Nanobody design against a DUF721 domain-containing protein

The site on this DUF721 domain-containing protein, from a Saprospirales bacterium, poses a mixed chemical problem. Its largely helical surface sets methionine, leucine and isoleucine side chains beside serines, a glutamate and a lysine, so a binder must cover nonpolar patches without stranding polar groups. All structures and binding effects described here are computed, not measured.

Target sequence: MMFKKSNEQKLGDILKQFSSKRKIKPGYDQYRVKKWWHENMGGMINEQTSGIYLKHKALYISVSSASLRSELNMSRDALREKINRELDGEVVEKIIVR

Starting nanobody: QVQLVESGGGLVQPGGSLRLSCAASGFTDRIFQMAWFRQAPGKEREGVSWLRNLLDRTTYVDSVKDRFTISRHNANNTVYLQMNMLKPEDTAIYYCAAKVDVRSSTIEEEYNYWGQGTQVTVSS

In silico complex, binder last:
Amino acid sequence: MMFKKSNEQKLGDILKQFSSKRKIKPGYDQYRVKKWWHENMGGMINEQTSGIYLKHKALYISVSSASLRSELNMSRDALREKINRELDGEVVEKIIVR
Amino acid sequence: QVQLVESGGGLVQPGGSLRLSCAASGFTDRIFQMAWFRQAPGKEREGVSWLRNLLDRTTYVDSVKDRFTISRHNANNTVYLQMNMLKPEDTAIYYCAAKVDVRSSTIEEEYNYWGQGTQVTVSS
Repeated sequence: MMFKKSNEQKLGDILKQFSSKRKIKPGYDQYRVKKWWHENMGGMINEQTSGIYLKHKALYISVSSASLRSELNMSRDALREKINRELDGEVVEKIIVR
Repeated sequence: QVQLVESGGGLVQPGGSLRLSCAASGFTDRIFQMAWFRQAPGKEREGVSWLRNLLDRTTYVDSVKDRFTISRHNANNTVYLQMNMLKPEDTAIYYCAAKVDVRSSTIEEEYNYWGQGTQVTVSS
């Protein structure tokens, strides 16, 4: 049982990683993350977000509110995982909230 | 302003299930967190479940964990409370509440908008 599941998951992970690195232009990833943010965060969070910038798989989120900065800092891992899952790739490796 | 309307309450036998709905209208994009509270006869109102709109994080009071599920359907601005394995102790008026401040909280007094409540009765 475990042999089949483990091998298929490992191979799937490797192929997904290769596909993400090869098919994604930096500008396209930047566009997709910004679009995702605007569509998923709602009006109030977007009004308090002054910048979304992705470079070298580091996502920089600039916010105008100490409360939002604190909420995002507590949620960095969950945010990274959700973005990568919904954009079908390893688009973001780390998140920096400033 | 935000307006909340609950539905789905009723009478159910122990072990049964109910799904409560909370339809939000008005300036719903201002909502940061939604919650269900309940008030049993002779008791203070208590928090039951919370849904933070930032990443849909859910939390539950221990007494309902693994039996109740809070969820959201973005297309119609509706939050649900699926209540399974209901017990007589779950009998209460259930209230939907919404918080517009960008800060997570389980504290009743920090919720800005409230529904009228819907009665849930678990009885043979």

Residues are numbered sequentially along each chain, without an antibody numbering scheme. Initially, binder R52 forms a salt bridge with target E71, binder S104 hydrogen bonds to the same glutamate, and binder D29, F32, L54, L55 and V102 pack against the helices. Each step mutates the parent sequence, meaning the best design so far, and is compared with it.

Step 1. L55→Y/V102→H ranks far lower. In the parent, L55 in CDR2 lies against target A78 and L79, and V102 in CDR3 against target M44 and L68. Larger, more polar rings may fit these nonpolar patches poorly, but the variant has no reliable pose in which to check this.

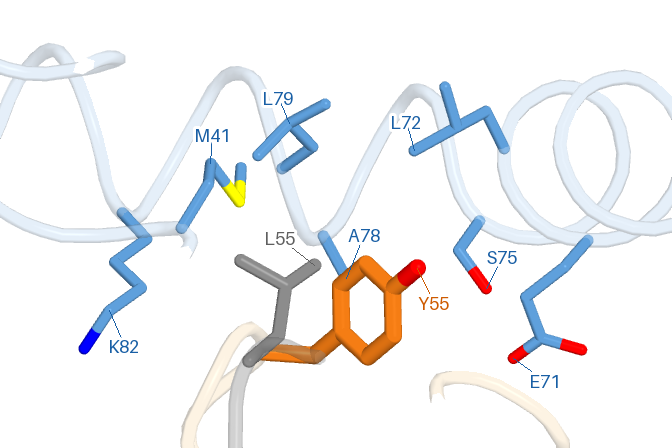
L55→Y near target A78, L79 and K82, with the old side chain gray, the new one orange and target residues blue. Here and below, any dashes link polar atoms that lie close in one sampled model; the description keeps to bonds found in a majority of the models.

Step 2. With D29→L/S104→L, predicted binding is much weaker. D29 in CDR1 rests on target G43, while S104 in CDR3 hydrogen bonds to target E71 through both backbone and side chain. Leucine lacks the serine hydroxyl, a possible cost, although the variant cannot be placed with confidence.

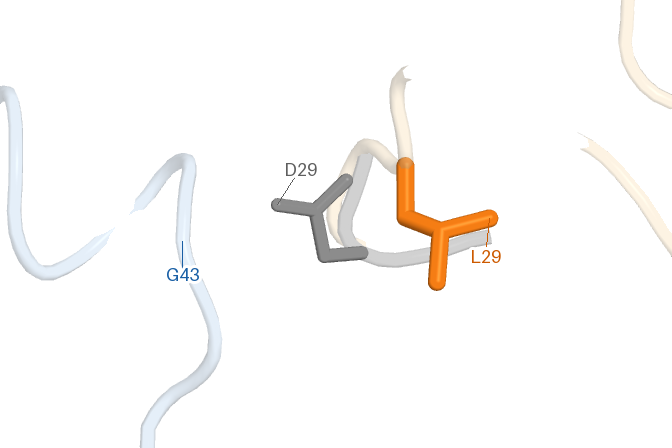
D29→L beside target G43, with the variant overlaid on the parent pose.

Step 3. R103→G, in CDR3, is computed to be strongly unfavorable. The arginine only grazes target E71, so direct contact does not explain the loss of a dependable pose. Glycine may loosen the loop or remove a longer-range attraction to the glutamate.

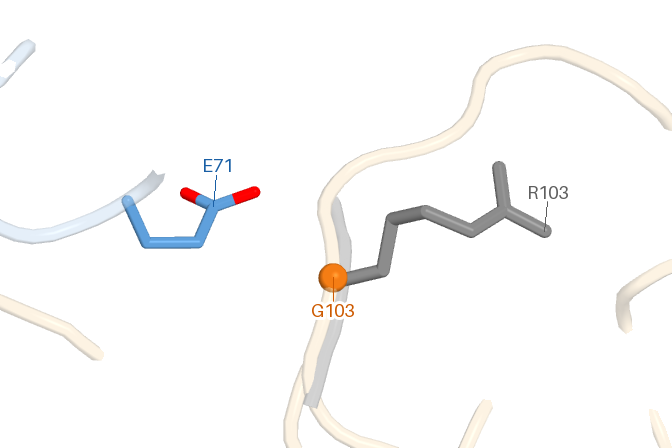
R103→G near target E71.

Step 4. L54→F ranks lower. This CDR2 leucine packs against target M41, I45, E71 and L72, whereas phenylalanine keeps only M41 and I45. Binder D29 gains hydrogen bonds to the backbone of target G43 and M44, without making up the difference. A branched aliphatic side chain appears to fit between these helices better than a flat ring.

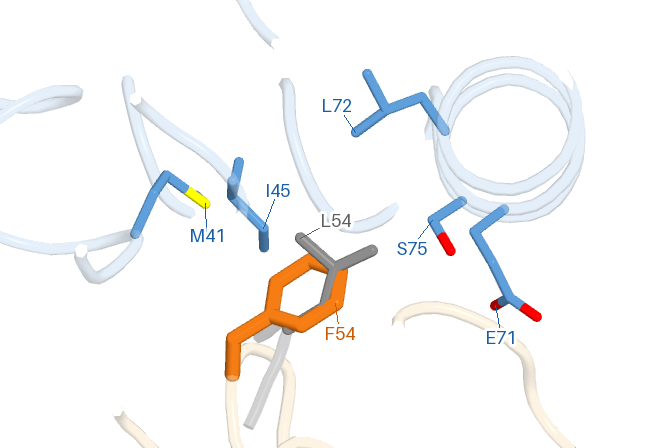
L54→F among target M41, I45, E71 and L72.

Step 5. R30→Y/K99→L/E108→P ranks higher and becomes the parent sequence. In CDR1, R30 only brushes target M44, but Y30 packs against target M44, I45, S67, L68 and E71 and hydrogen bonds to E71. Tyrosine plausibly suits this spot by pairing a nonpolar ring with a hydroxyl. The pose shifts: binder F27 and I31 reach target M44, and L55 reaches target K82. Binder R52 loses its hydrogen bond to target S75, L54 leaves target I45, and V102 leaves target M44. CDR3 positions 99 and 108 make no stable contact before or after, yet may share the credit.

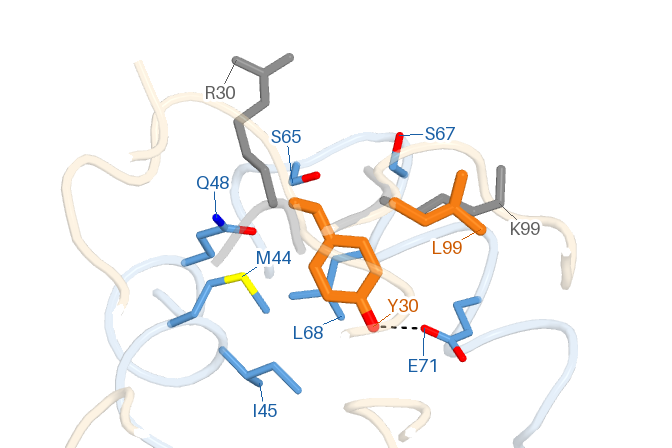
R30→Y and K99→L with target M44, I45, L68 and E71, the earlier binder overlaid on the new pose.

Step 6. L54→Y/V100→S/V102→N is computed to be highly unfavorable. In the parent, L54 contacts target E71 and L72, V102 contacts target S67, E71 and M74, and V100 in CDR3 has no lasting contact. No credible pose emerges. The ring at 54 recalls step 4, but replacing the valines with polar residues could also matter.

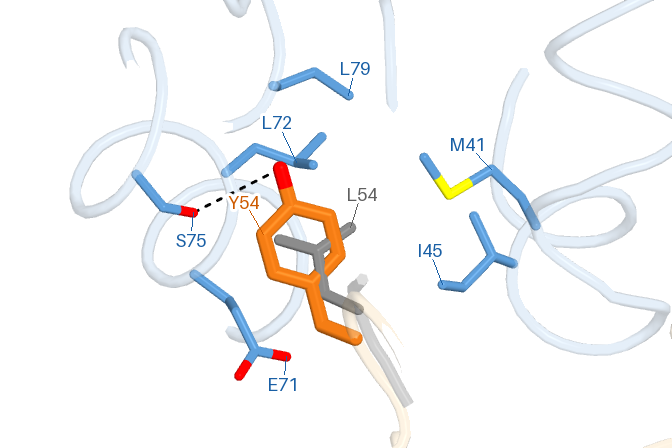
L54→Y near target M41, I45, E71 and L72.

Step 7. Predicted binding is stronger with R57→I, which is carried forward. This CDR2 arginine barely reaches target A78, isoleucine makes no persistent contact, and binder L55 loses its packing on target K82. The contacts do not explain the gain, though removing a positive charge in the vicinity of that lysine might help.

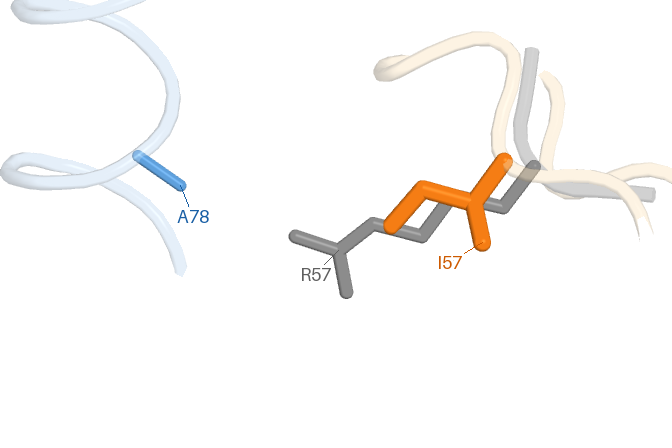
R57→I near target A78.

Step 8. N53→L/S104→P is computed to be favorable, and both mutations join the parent sequence. In CDR2, N53 packs on target M44, while L53 only skims target M44 and I45. S104 has by now lost its hydrogen bonds to target E71, and proline makes no stable contact either. Stiffening of CDR3 is conceivable, but the contacts offer no clear cause.

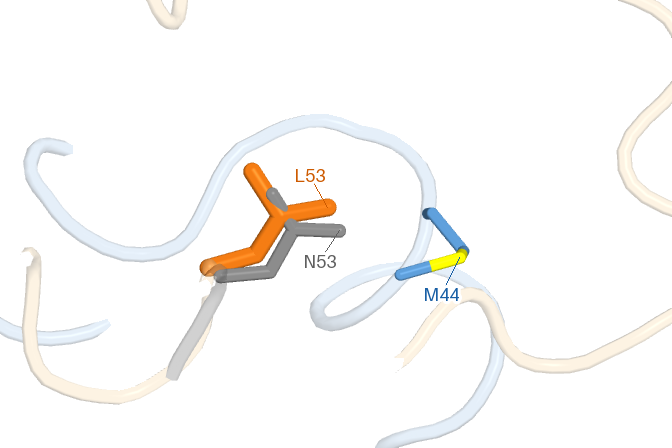
N53→L beside target M44.

Step 9. R52→M/D56→N, both in CDR2, ranks much lower. Methionine cannot keep the salt bridge from R52 to target E71, and N56 loses the marginal contact of D56 with target K82. The pose shifts, and binder Y30 leaves target M44. The broken salt bridge is the likeliest cause, although both mutations remove a charge complementary to the target.

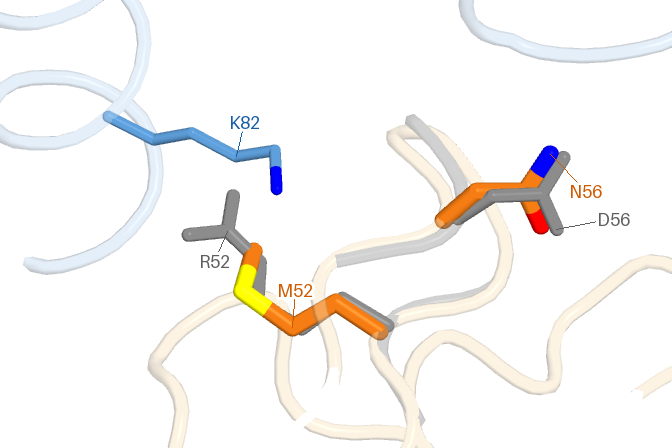
R52→M and D56→N with target K82, the earlier binder overlaid on the new pose.

Step 10. For Y30→N/L54→Y/V102→W, predicted binding is far weaker. Asparagine is probably too small to replace Y30, which spans target M44, I45, Q48, S67 and L68. Bulky rings also replace L54, against target M41, E71 and L72, and V102, against target S67 and E71. The pose is uncertain, and any of these mutations could be responsible.

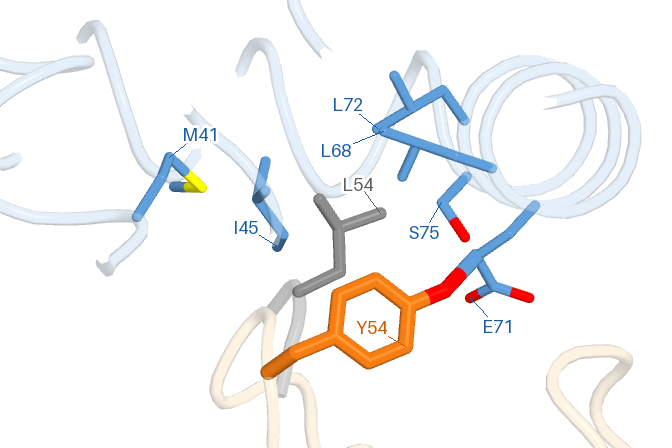
L54→Y among target M41, I45, E71 and L72.

Step 11. I31→W/V102→H ranks well below the parent sequence. In CDR1, tryptophan keeps the contact of I31 with target M44, but binder Y30 loses its own. H102 trades the valine's packing on target S67 and E71 for a hydrogen bond to target S70, and binder D29 gains one to target S65. The new polar contacts seem not to repay the lost packing.

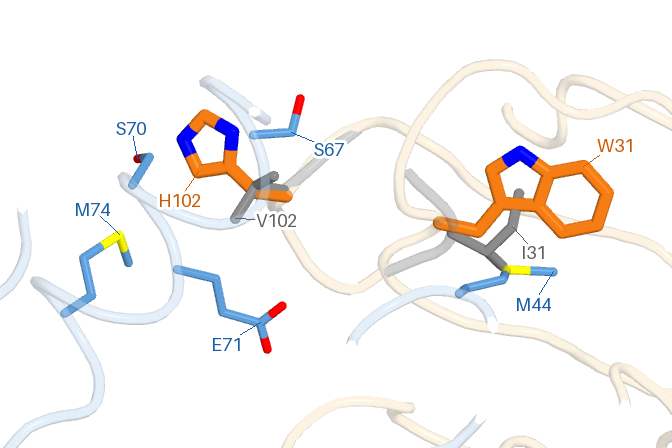
V102→H and I31→W with target M44, S67, S70 and E71.

Step 12. D29→G/L53→R is computed to be very unfavorable. Both original residues are peripheral, with D29 grazing target M44 and Q48, and L53 grazing target M44 and I45. Such light contacts do not explain why the pose becomes unreliable. A looser CDR1 or a charge beside the nonpolar patch might contribute.

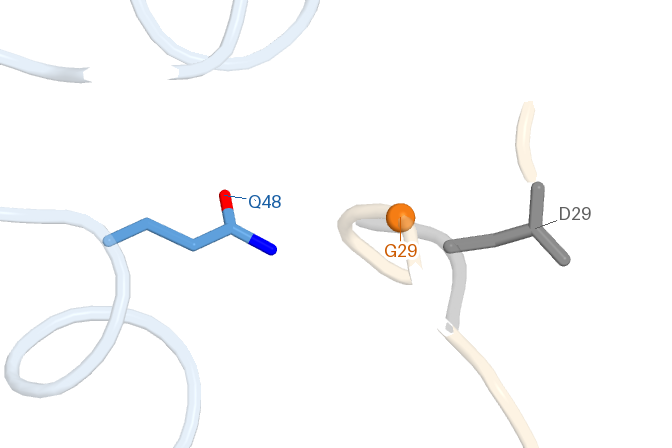
D29→G near target Q48.

Step 13. Y30→D/F32→N/R52→N ranks far lower. All the replaced residues engage target E71: Y30 by a hydrogen bond, F32 in CDR1 by packing, and R52 by a salt bridge. The variant has no trustworthy pose. Short polar side chains probably cannot reproduce these interactions, and aspartate may repel the glutamate.

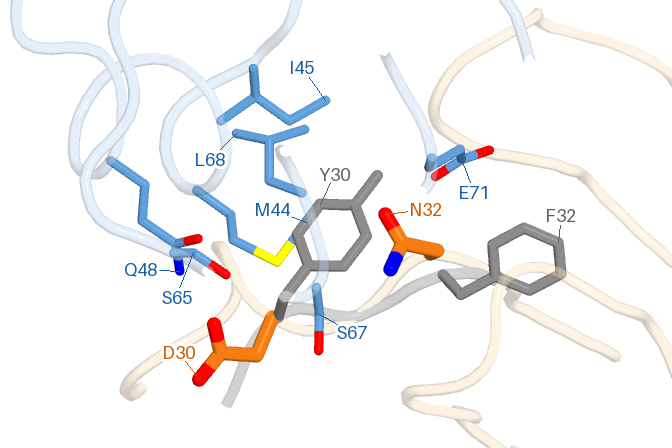
Y30→D and F32→N near target M44, L68 and E71, with the variant overlaid on the parent pose.

Step 14. Y30→F/I31→M makes predicted binding much weaker. F30 still packs on target I45 and L68 but loses target M44, Q48 and S67, along with the hydrogen bond to target E71. M31 keeps the isoleucine's contact with target M44, and binder F32 gains target S67 and L68. This suggests that the hydroxyl holds the ring in place, although an effect of M31 cannot be excluded.

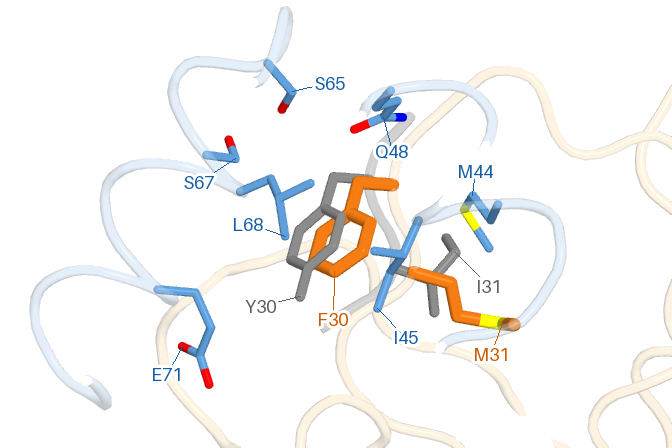
Y30→F and I31→M with target M44, I45, L68 and E71.

Step 15. F27→M/I31→W/L55→K is computed to be strongly unfavorable. In the parent, CDR1 residues F27 and I31 cover target M44, and L55 covers target A78 and L79. Lysine would bring a positive charge to a nonpolar patch near target K82, but without a dependable pose this remains conjecture.

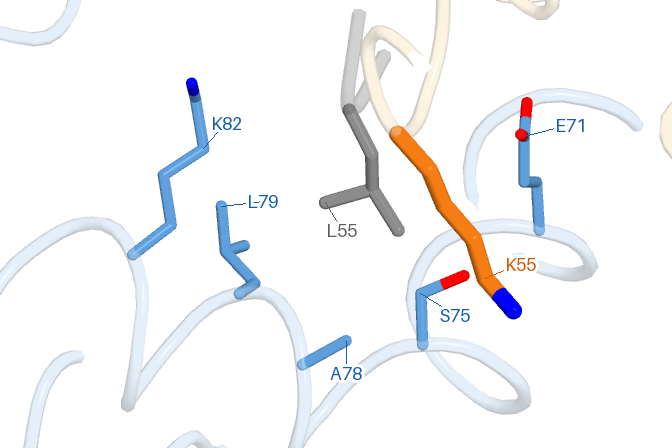
L55→K near target A78, L79 and K82, with the variant overlaid on the parent pose.

Step 16. F27→L/Y30→L ranks much lower. Both original rings pack on target M44, and Y30 also hydrogen bonds to target E71. Leucine offers less surface and no hydroxyl, which may be why no convincing pose is found.

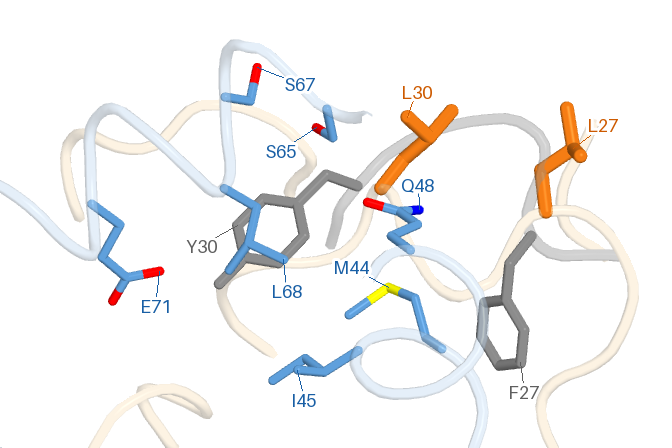
Y30→L and F27→L near target M44, I45 and E71, with the variant overlaid on the parent pose.

The best design comes from step 8 and carries R30→Y/N53→L/R57→I/K99→L/S104→P/E108→P. It ranks far higher than the starting nanobody, and its interface is predicted with confidence.

Final sequence: QVQLVESGGGLVQPGGSLRLSCAASGFTDYIFQMAWFRQAPGKEREGVSWLRLLLDITTYVDSVKDRFTISRHNANNTVYLQMNMLKPEDTAIYYCAALVDVRPSTIPEEYNYWGQGTQVTVSS

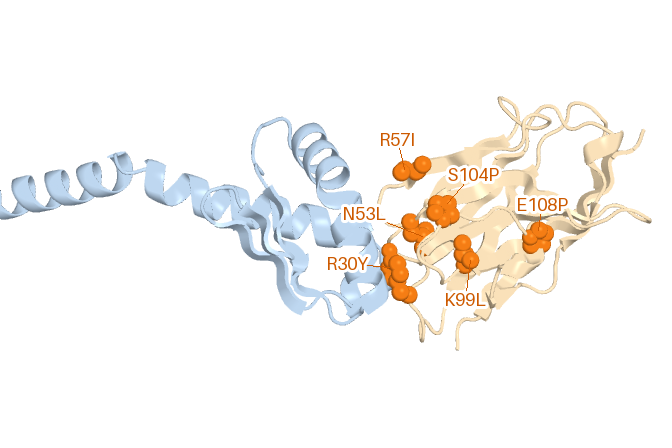
The final complex, with the target pale blue, the binder pale orange and side chains that differ from the start as orange spheres.

For this target, the predictions favor a binder that gives E71 polar partners while covering the nonpolar surface around it. Tyrosine at binder position 30 does both, and arginine at 52 supplies the salt bridge. Binder F27 and I31 cover target M44, F32 packs on target E71, and compact aliphatic residues suit 54, 55 and 102. Framework residues R72, N74 and N77 add hydrogen bonds to the target backbone at E39, N40 and G43, though no step tests them.

Single mutations favor isoleucine over arginine at binder position 57 and, in the starting design, argue against phenylalanine at 54 and glycine at 103. Evidence from combined mutations is less specific, but it points away from replacing Y30, removing the charge at 52, introducing tryptophan at 31, or placing larger or polar side chains at 55 and 102.